Target, bacterial dihydrofolate reductase: MELIVAITDNYVIGAEGDMPWHLPADLQHFKKITSDHAVAMGRRTWDSIGRPLPNRLNIVITRQTDYEANGATVVHSIEDAAQVAGEEGLFIIGGGEIYRSAINGVSLMHITRIHTTIEGDTFFPKIDETIWKRTDVLHRQADENNTHDLSFEVWARRQ

Starting design, a 64-residue minibinder: MKDKAYMIKDDILYVNLEQYEPGIIDILSNADAKSVVIIDGDESKEYPKSGDVLLFLAVYFDDQ

Predicted starting complex, target first:
């Protein structure tokens, strides 16, 4: 089980709500990383994406017992999401509550660092570098289509 | 708007899932709008313009 998230330098989660940037490079990165895997998300993220992500098993994690999500499988725990994903493998894709609940159970984090500081109300957990090591980083400069510099990071648990 | 992949009017980005335009994801991501109306045939629904709805559109159009 892995997670994928875009965050600012001050740990604001970039996929939730109105964003002051335009970053198609991060959208393409998400597509590449999650391709052919199950994706799991909270109810608010499901409502925000509007429709199932194609060619992926979509899983919604919620405590609401009667929640229905056409095009997705509804579960009530991260453990159940991992079981439903099975051999496909699973990416946690948000939101903030789901990331906080999942981070102790994931083996790998794919982090897009958006090099800016903004005010926000939804934060990704501070990465404990005694537990996590950044194993890869690829810097990408802003251009005519991407308003901010990005870093695509991979974080693994220390052995 | 049946013959266009997208248009922008009054801070609303309209996206037609039945049409395709090369470079659409760069266009949609850089569009200056407050909300997105996704049109799928005779059905449509409005969403706040967010990273999440753009993520759906990016994945959708890549798989076309």

The site combined hydrophobic target residues (L27, F30, I49, L53, P54) with basic ones (K31, R51, R56). The binder's second helix lay against the hydrophobic group, its first helix met target H22, P24 and N145, and its strands reached target G50 and R51. All structures and binding effects here were computed, not measured. Every mutation was made in the binder and judged against the current lead, initially the starting design.

## Variant 1: S29W

S29W was predicted to weaken binding. In the first helix, serine had hydrogen-bonded with target H22 and L23 and rested against P24. The variant could not be placed reliably, so crowding by the much larger tryptophan was only a plausible explanation.

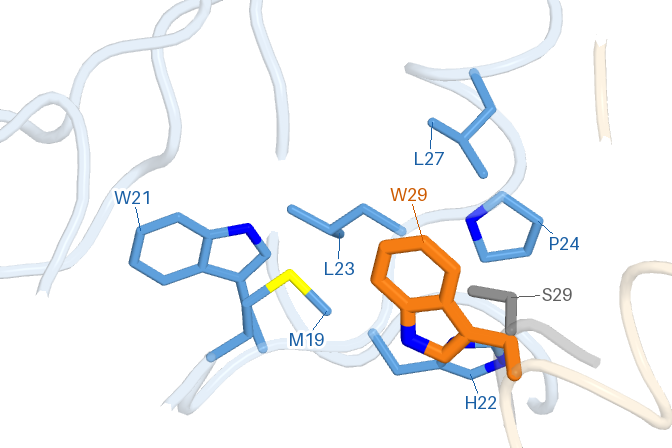
S29W beside target H22, L23 and P24, with the old side chain gray, the new one orange and target residues blue. Only one of the repeated predictions is pictured each time, with dashes for its possible hydrogen bonds; the discussion ignores those that don't recur across predictions.

## Variant 2: V59W

The predicted consequence of V59W was weaker binding. This second-helix valine had nestled among target F30, K31, L53 and P54. Tryptophan may have been too bulky for that space, although no dependable model of the complex emerged.

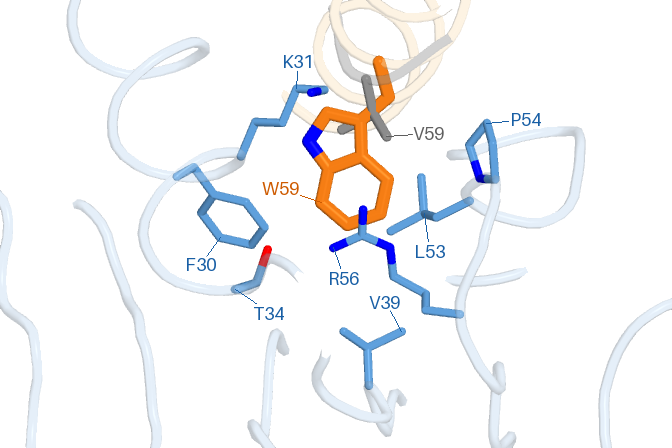
V59W among target F30, K31, L53 and P54.

## Variant 3: L54R

With L54R, predicted binding went down. The leucine, also in the second helix, had only grazed target L27. Arginine introduced a charge near that nonpolar residue, but the variant's placement was too uncertain to establish a cause.

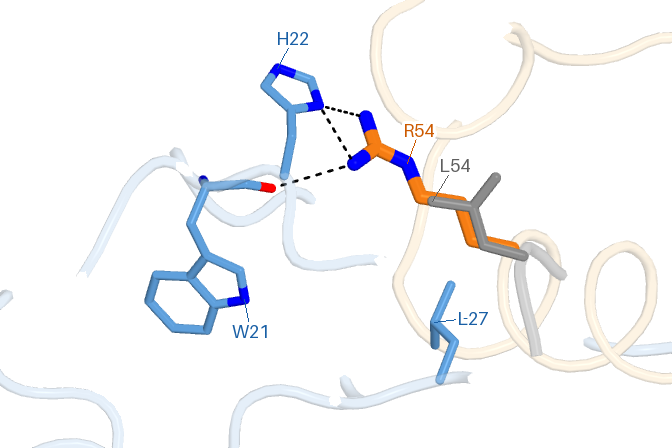
L54R near target W21, H22 and L27.

## Variant 4: L17K

L17K weakened computed binding. This loop leucine had leaned on target R51, so lysine may have brought like charges together, though its contacts could not be resolved. The starting design remained the current lead.

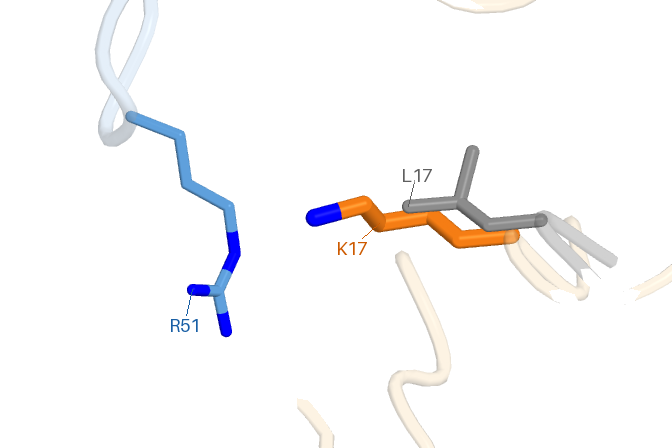
L17K beside target R51.

## Variant 5: Y20S/D52Y

The predicted result of Y20S/D52Y was stronger binding, making this the current lead. In the second helix, aspartate had touched target S48 and I49. Tyrosine kept both, reached A15, E16 and T45, and hydrogen-bonded to E16. Binder A58 also gained a backbone hydrogen bond to target K31.

Loop position 20 made no consistent contact before or after. The new ring's wider coverage was therefore the likelier cause, though neither mutation was tested alone.

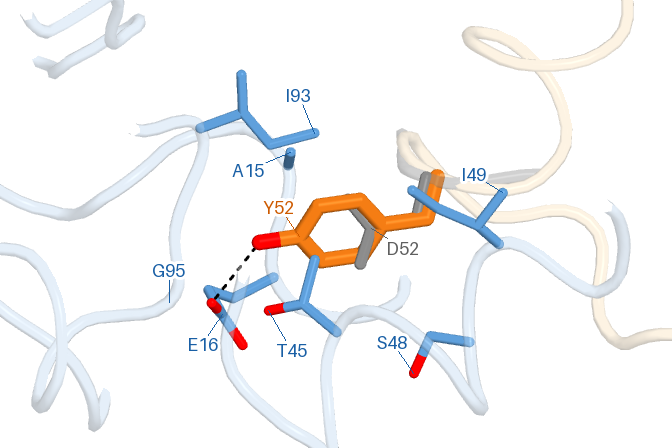
D52Y among target A15, E16, T45, S48 and I49.

## Variant 6: Y52F/V59L

With Y52F/V59L, predicted binding fell sharply, and the pair was discarded. Phenylalanine, lacking tyrosine's hydroxyl, lost the hydrogen bond to target E16 and contact with A15, while picking up M19. Leucine at binder position 59 no longer touched target F30. Both mutations were chemically conservative, yet either could have disturbed the fit.

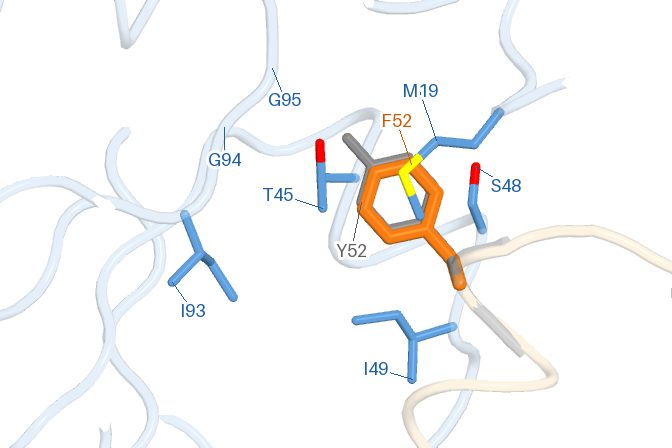
Y52F among target M19, T45, S48 and I49.

## Variant 7: K49Y

K49Y greatly strengthened predicted binding and was carried forward. The loop lysine had only brushed target D18 and H22, whereas tyrosine settled against H22, plausibly because its flat ring suited histidine's. Binder G51 gained a backbone hydrogen bond to target D18, and binder Y47 and Y52 gained contacts with target R51 and D18, respectively. Some first-helix contacts were lost, suggesting a favorable shift in how the binder sat.

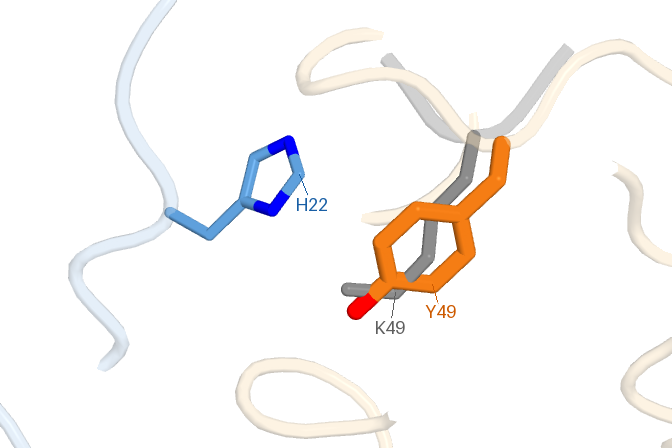
K49Y beside target H22.

## Variant 8: I38W

The modelled consequence of I38W was much weaker binding, so isoleucine stayed. Both side chains touched target R51 from the third strand. With tryptophan, however, binder Y47 lost its packing against R51, and binder F56 parted from target P52. The extra bulk may have displaced useful neighbors.

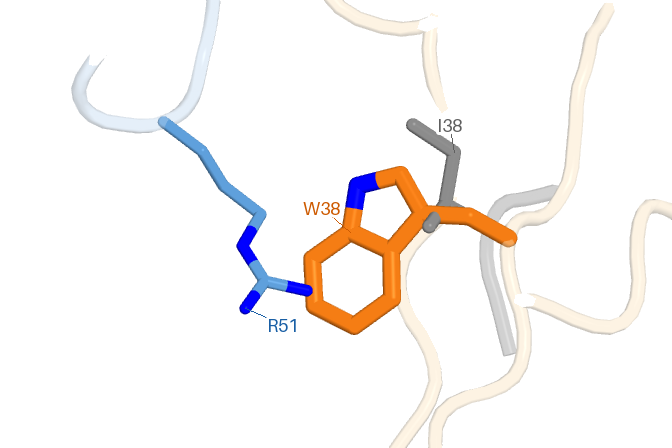
I38W beside target R51.

## Variant 9: S35K/P48K/V53L/D62P

With S35K/P48K/V53L/D62P, predicted binding went up, and all four mutations entered the current lead. Strand positions 35 and 48 had no persistent target contact, and helix position 53 still only skimmed target S48 and I49. Proline removed loop position 62's salt bridge to target K31, and binder D63 lost its bridge to target R56.

Meanwhile, binder Y47 gained a hydrogen bond to target R51, and binder V59 a backbone one to target K31. The benefit may have been indirect and could not be assigned to one mutation.

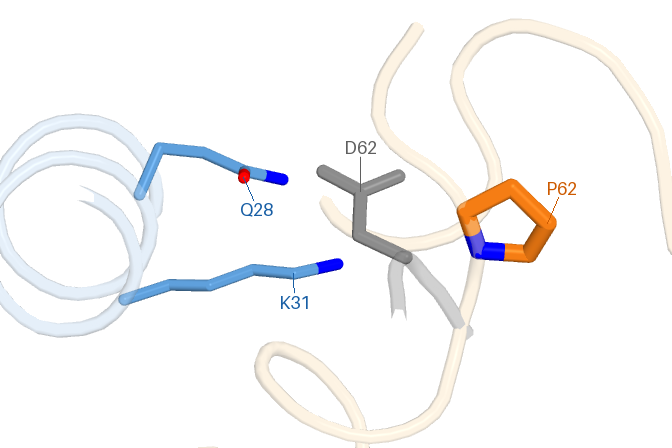
D62P near target Q28 and K31.

## Variant 10: L55M

L55M left predicted binding essentially unchanged and was not adopted. In the second helix, methionine kept leucine's contact with target F30 but traded L27 for I49, apparently an even exchange of hydrophobic partners.

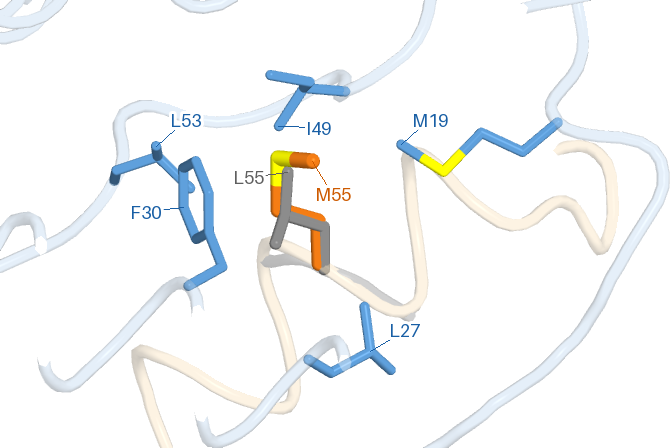
L55M among target L27, F30 and I49.

## Variant 11: Y60Q/F61Q

The computed outcome of Y60Q/F61Q was roughly preserved binding, and the current lead stood. At the end of the second helix, position 60 still touched target P54, while loop position 61 kept its backbone hydrogen bond to target K31. Neither interaction seemed to require an aromatic ring.

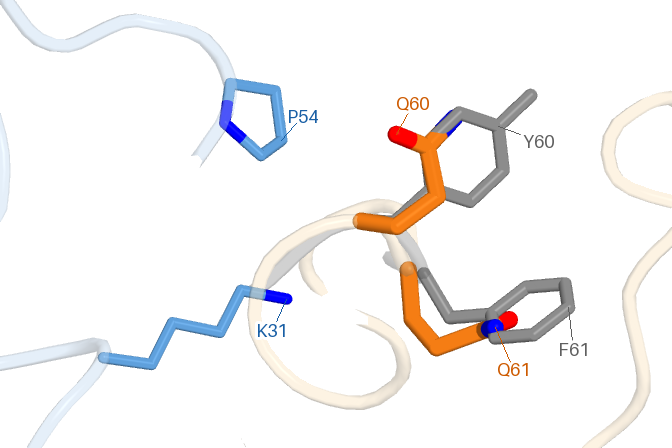
Y60Q/F61Q near target K31 and P54.

## Variant 12: Y47F/Y49F/L54Y/A58V

With Y47F/Y49F/L54Y/A58V, predicted binding dropped steeply, and the variant was set aside. Without their hydroxyls, strand residue 47 lost its hydrogen bond and packing with target R51, and loop residue 49 let go of target H22. In the second helix, Y54 added contacts with target P24 and L27, and V58 with target Q28. The lost tyrosine interactions may have outweighed these additions, but the larger helix residues could also have hurt.

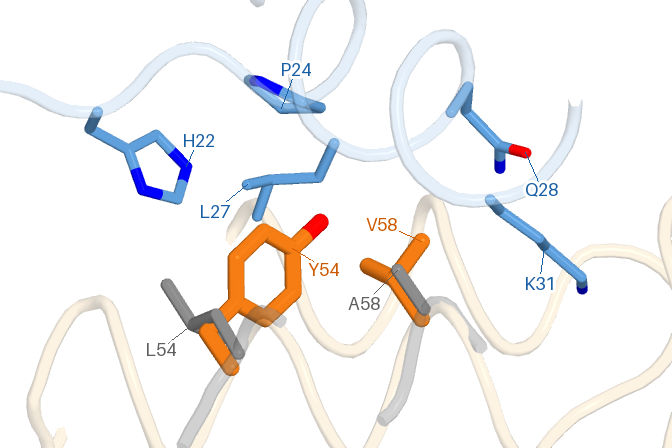
L54Y/A58V near target H22, P24, L27, Q28 and K31.

## Variant 13: L17I/A58N/V59E/P62E

L17I/A58N/V59E/P62E greatly weakened modelled binding and was dropped. Loop positions 17 and 62 had little or no contact either way, and binder N58 added a hydrogen bond to the backbone of target L27. Binder E59 formed a salt bridge with target R56 but gave up F30 and L53. Placing a charge in that hydrophobic patch was a likely cost, though not one tested separately.

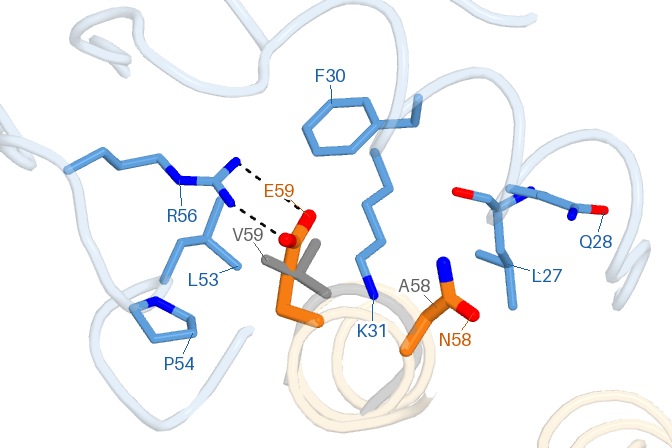
A58N/V59E among target L27, F30, K31, L53, P54 and R56.

## Variant 14: F56Y

The predicted consequence of F56Y was about the same binding, so phenylalanine stayed. The second-helix ring still lay against target R51 and P54, now also touching P52 and hydrogen-bonding to R51. That bond may only have repaid the cost of stripping water from the hydroxyl.

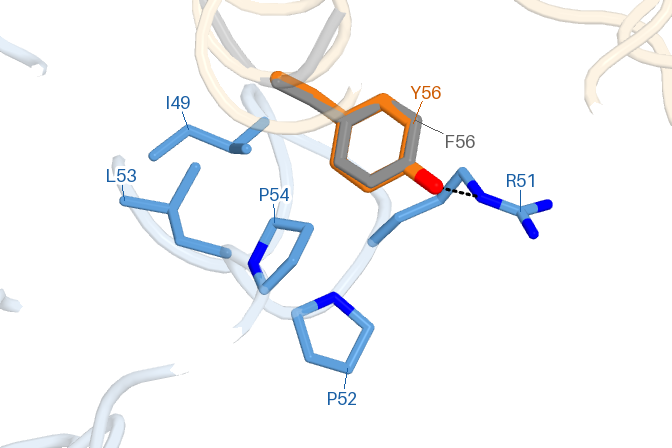
F56Y beside target R51, P52 and P54.

## Variant 15: Y52P

With Y52P, predicted binding declined, and tyrosine was retained. Proline kept contact with target S48 and I49 but lost D18 and M19, probably because its compact ring could not span the same surface. Binder Y47 also lost its hydrogen bond to target R51.

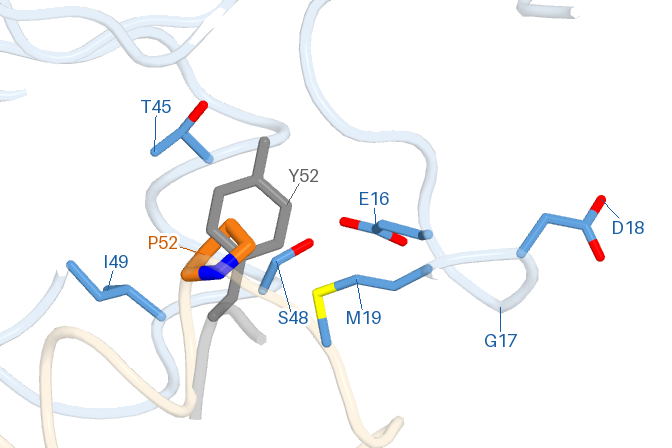
Y52P near target D18, M19, S48 and I49.

## Variant 16: I25K/Y52H

I25K/Y52H was predicted to weaken binding severely and was not kept. Lysine in the first helix lost isoleucine's contact with target P24, while binder D26, S29 and N30 lost interactions with target P24 or N145. Histidine hydrogen-bonded to target S48 but no longer reached D18. A loosened first helix, the smaller ring or both could have been responsible.

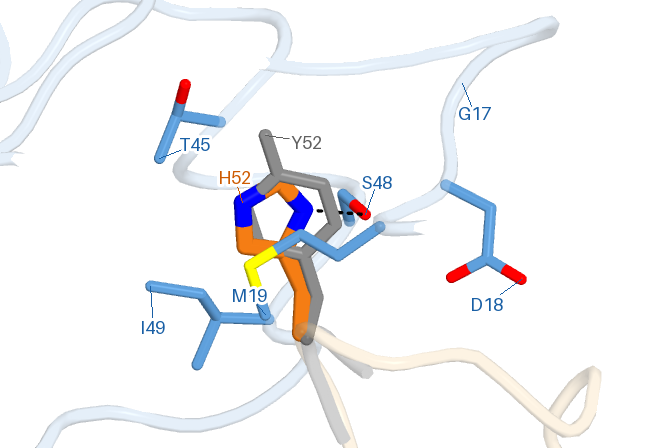
Y52H near target D18, M19, S48 and I49.

## The resulting design

The best design overall was variant 9, carrying Y20S/S35K/P48K/K49Y/D52Y/V53L/D62P. Its interface was modelled with confidence, and its predicted binding was far stronger than the starting design's.

Final sequence: MKDKAYMIKDDILYVNLEQSEPGIIDILSNADAKKVVIIDGDESKEYKYSGYLLLFLAVYFPDQ

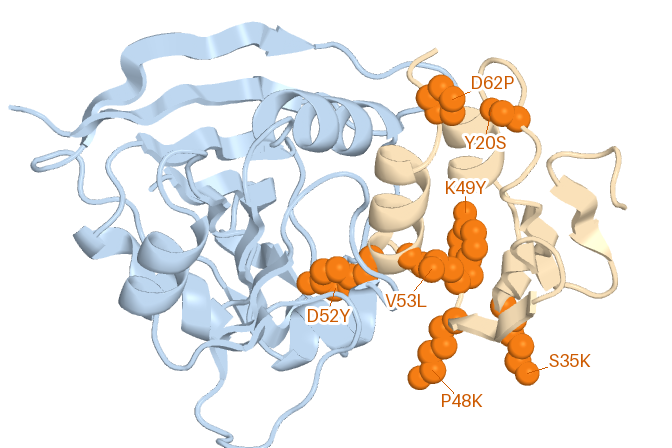
The final complex, with the target pale blue, the binder pale orange and side chains that differ from the start as orange spheres.

## What this target wants from a binder

The predictions favored tyrosine at binder position 49, against target H22, and at binder position 52, across target D18, M19, S48 and I49. Along the second helix, they favored a hydrophobic face: leucine or methionine at 55 against target F30, phenylalanine or tyrosine at 56 against target R51 and P54, and compact valine at 59 against target F30, L53 and P54. Binder positions 60 and 61 tolerated glutamine.

In the preferred model, binder I38, D40 and Y47 held target R51 through packing, a salt bridge and a hydrogen bond. Hydrophobic I25 and small S29 on the binder met target P24, and polar binder N30 hydrogen-bonded to target N145.

The predictions disfavored tryptophan at binder positions 29, 38 and 59, positive charge at 17 and 54, and proline at 52. Combined mutations argued more tentatively against charge at 25 or 59 and against removing the hydroxyls at 47, 49 and 52. Extra hydrogen bonds or salt bridges did not reliably raise predicted affinity, especially when existing packing was lost.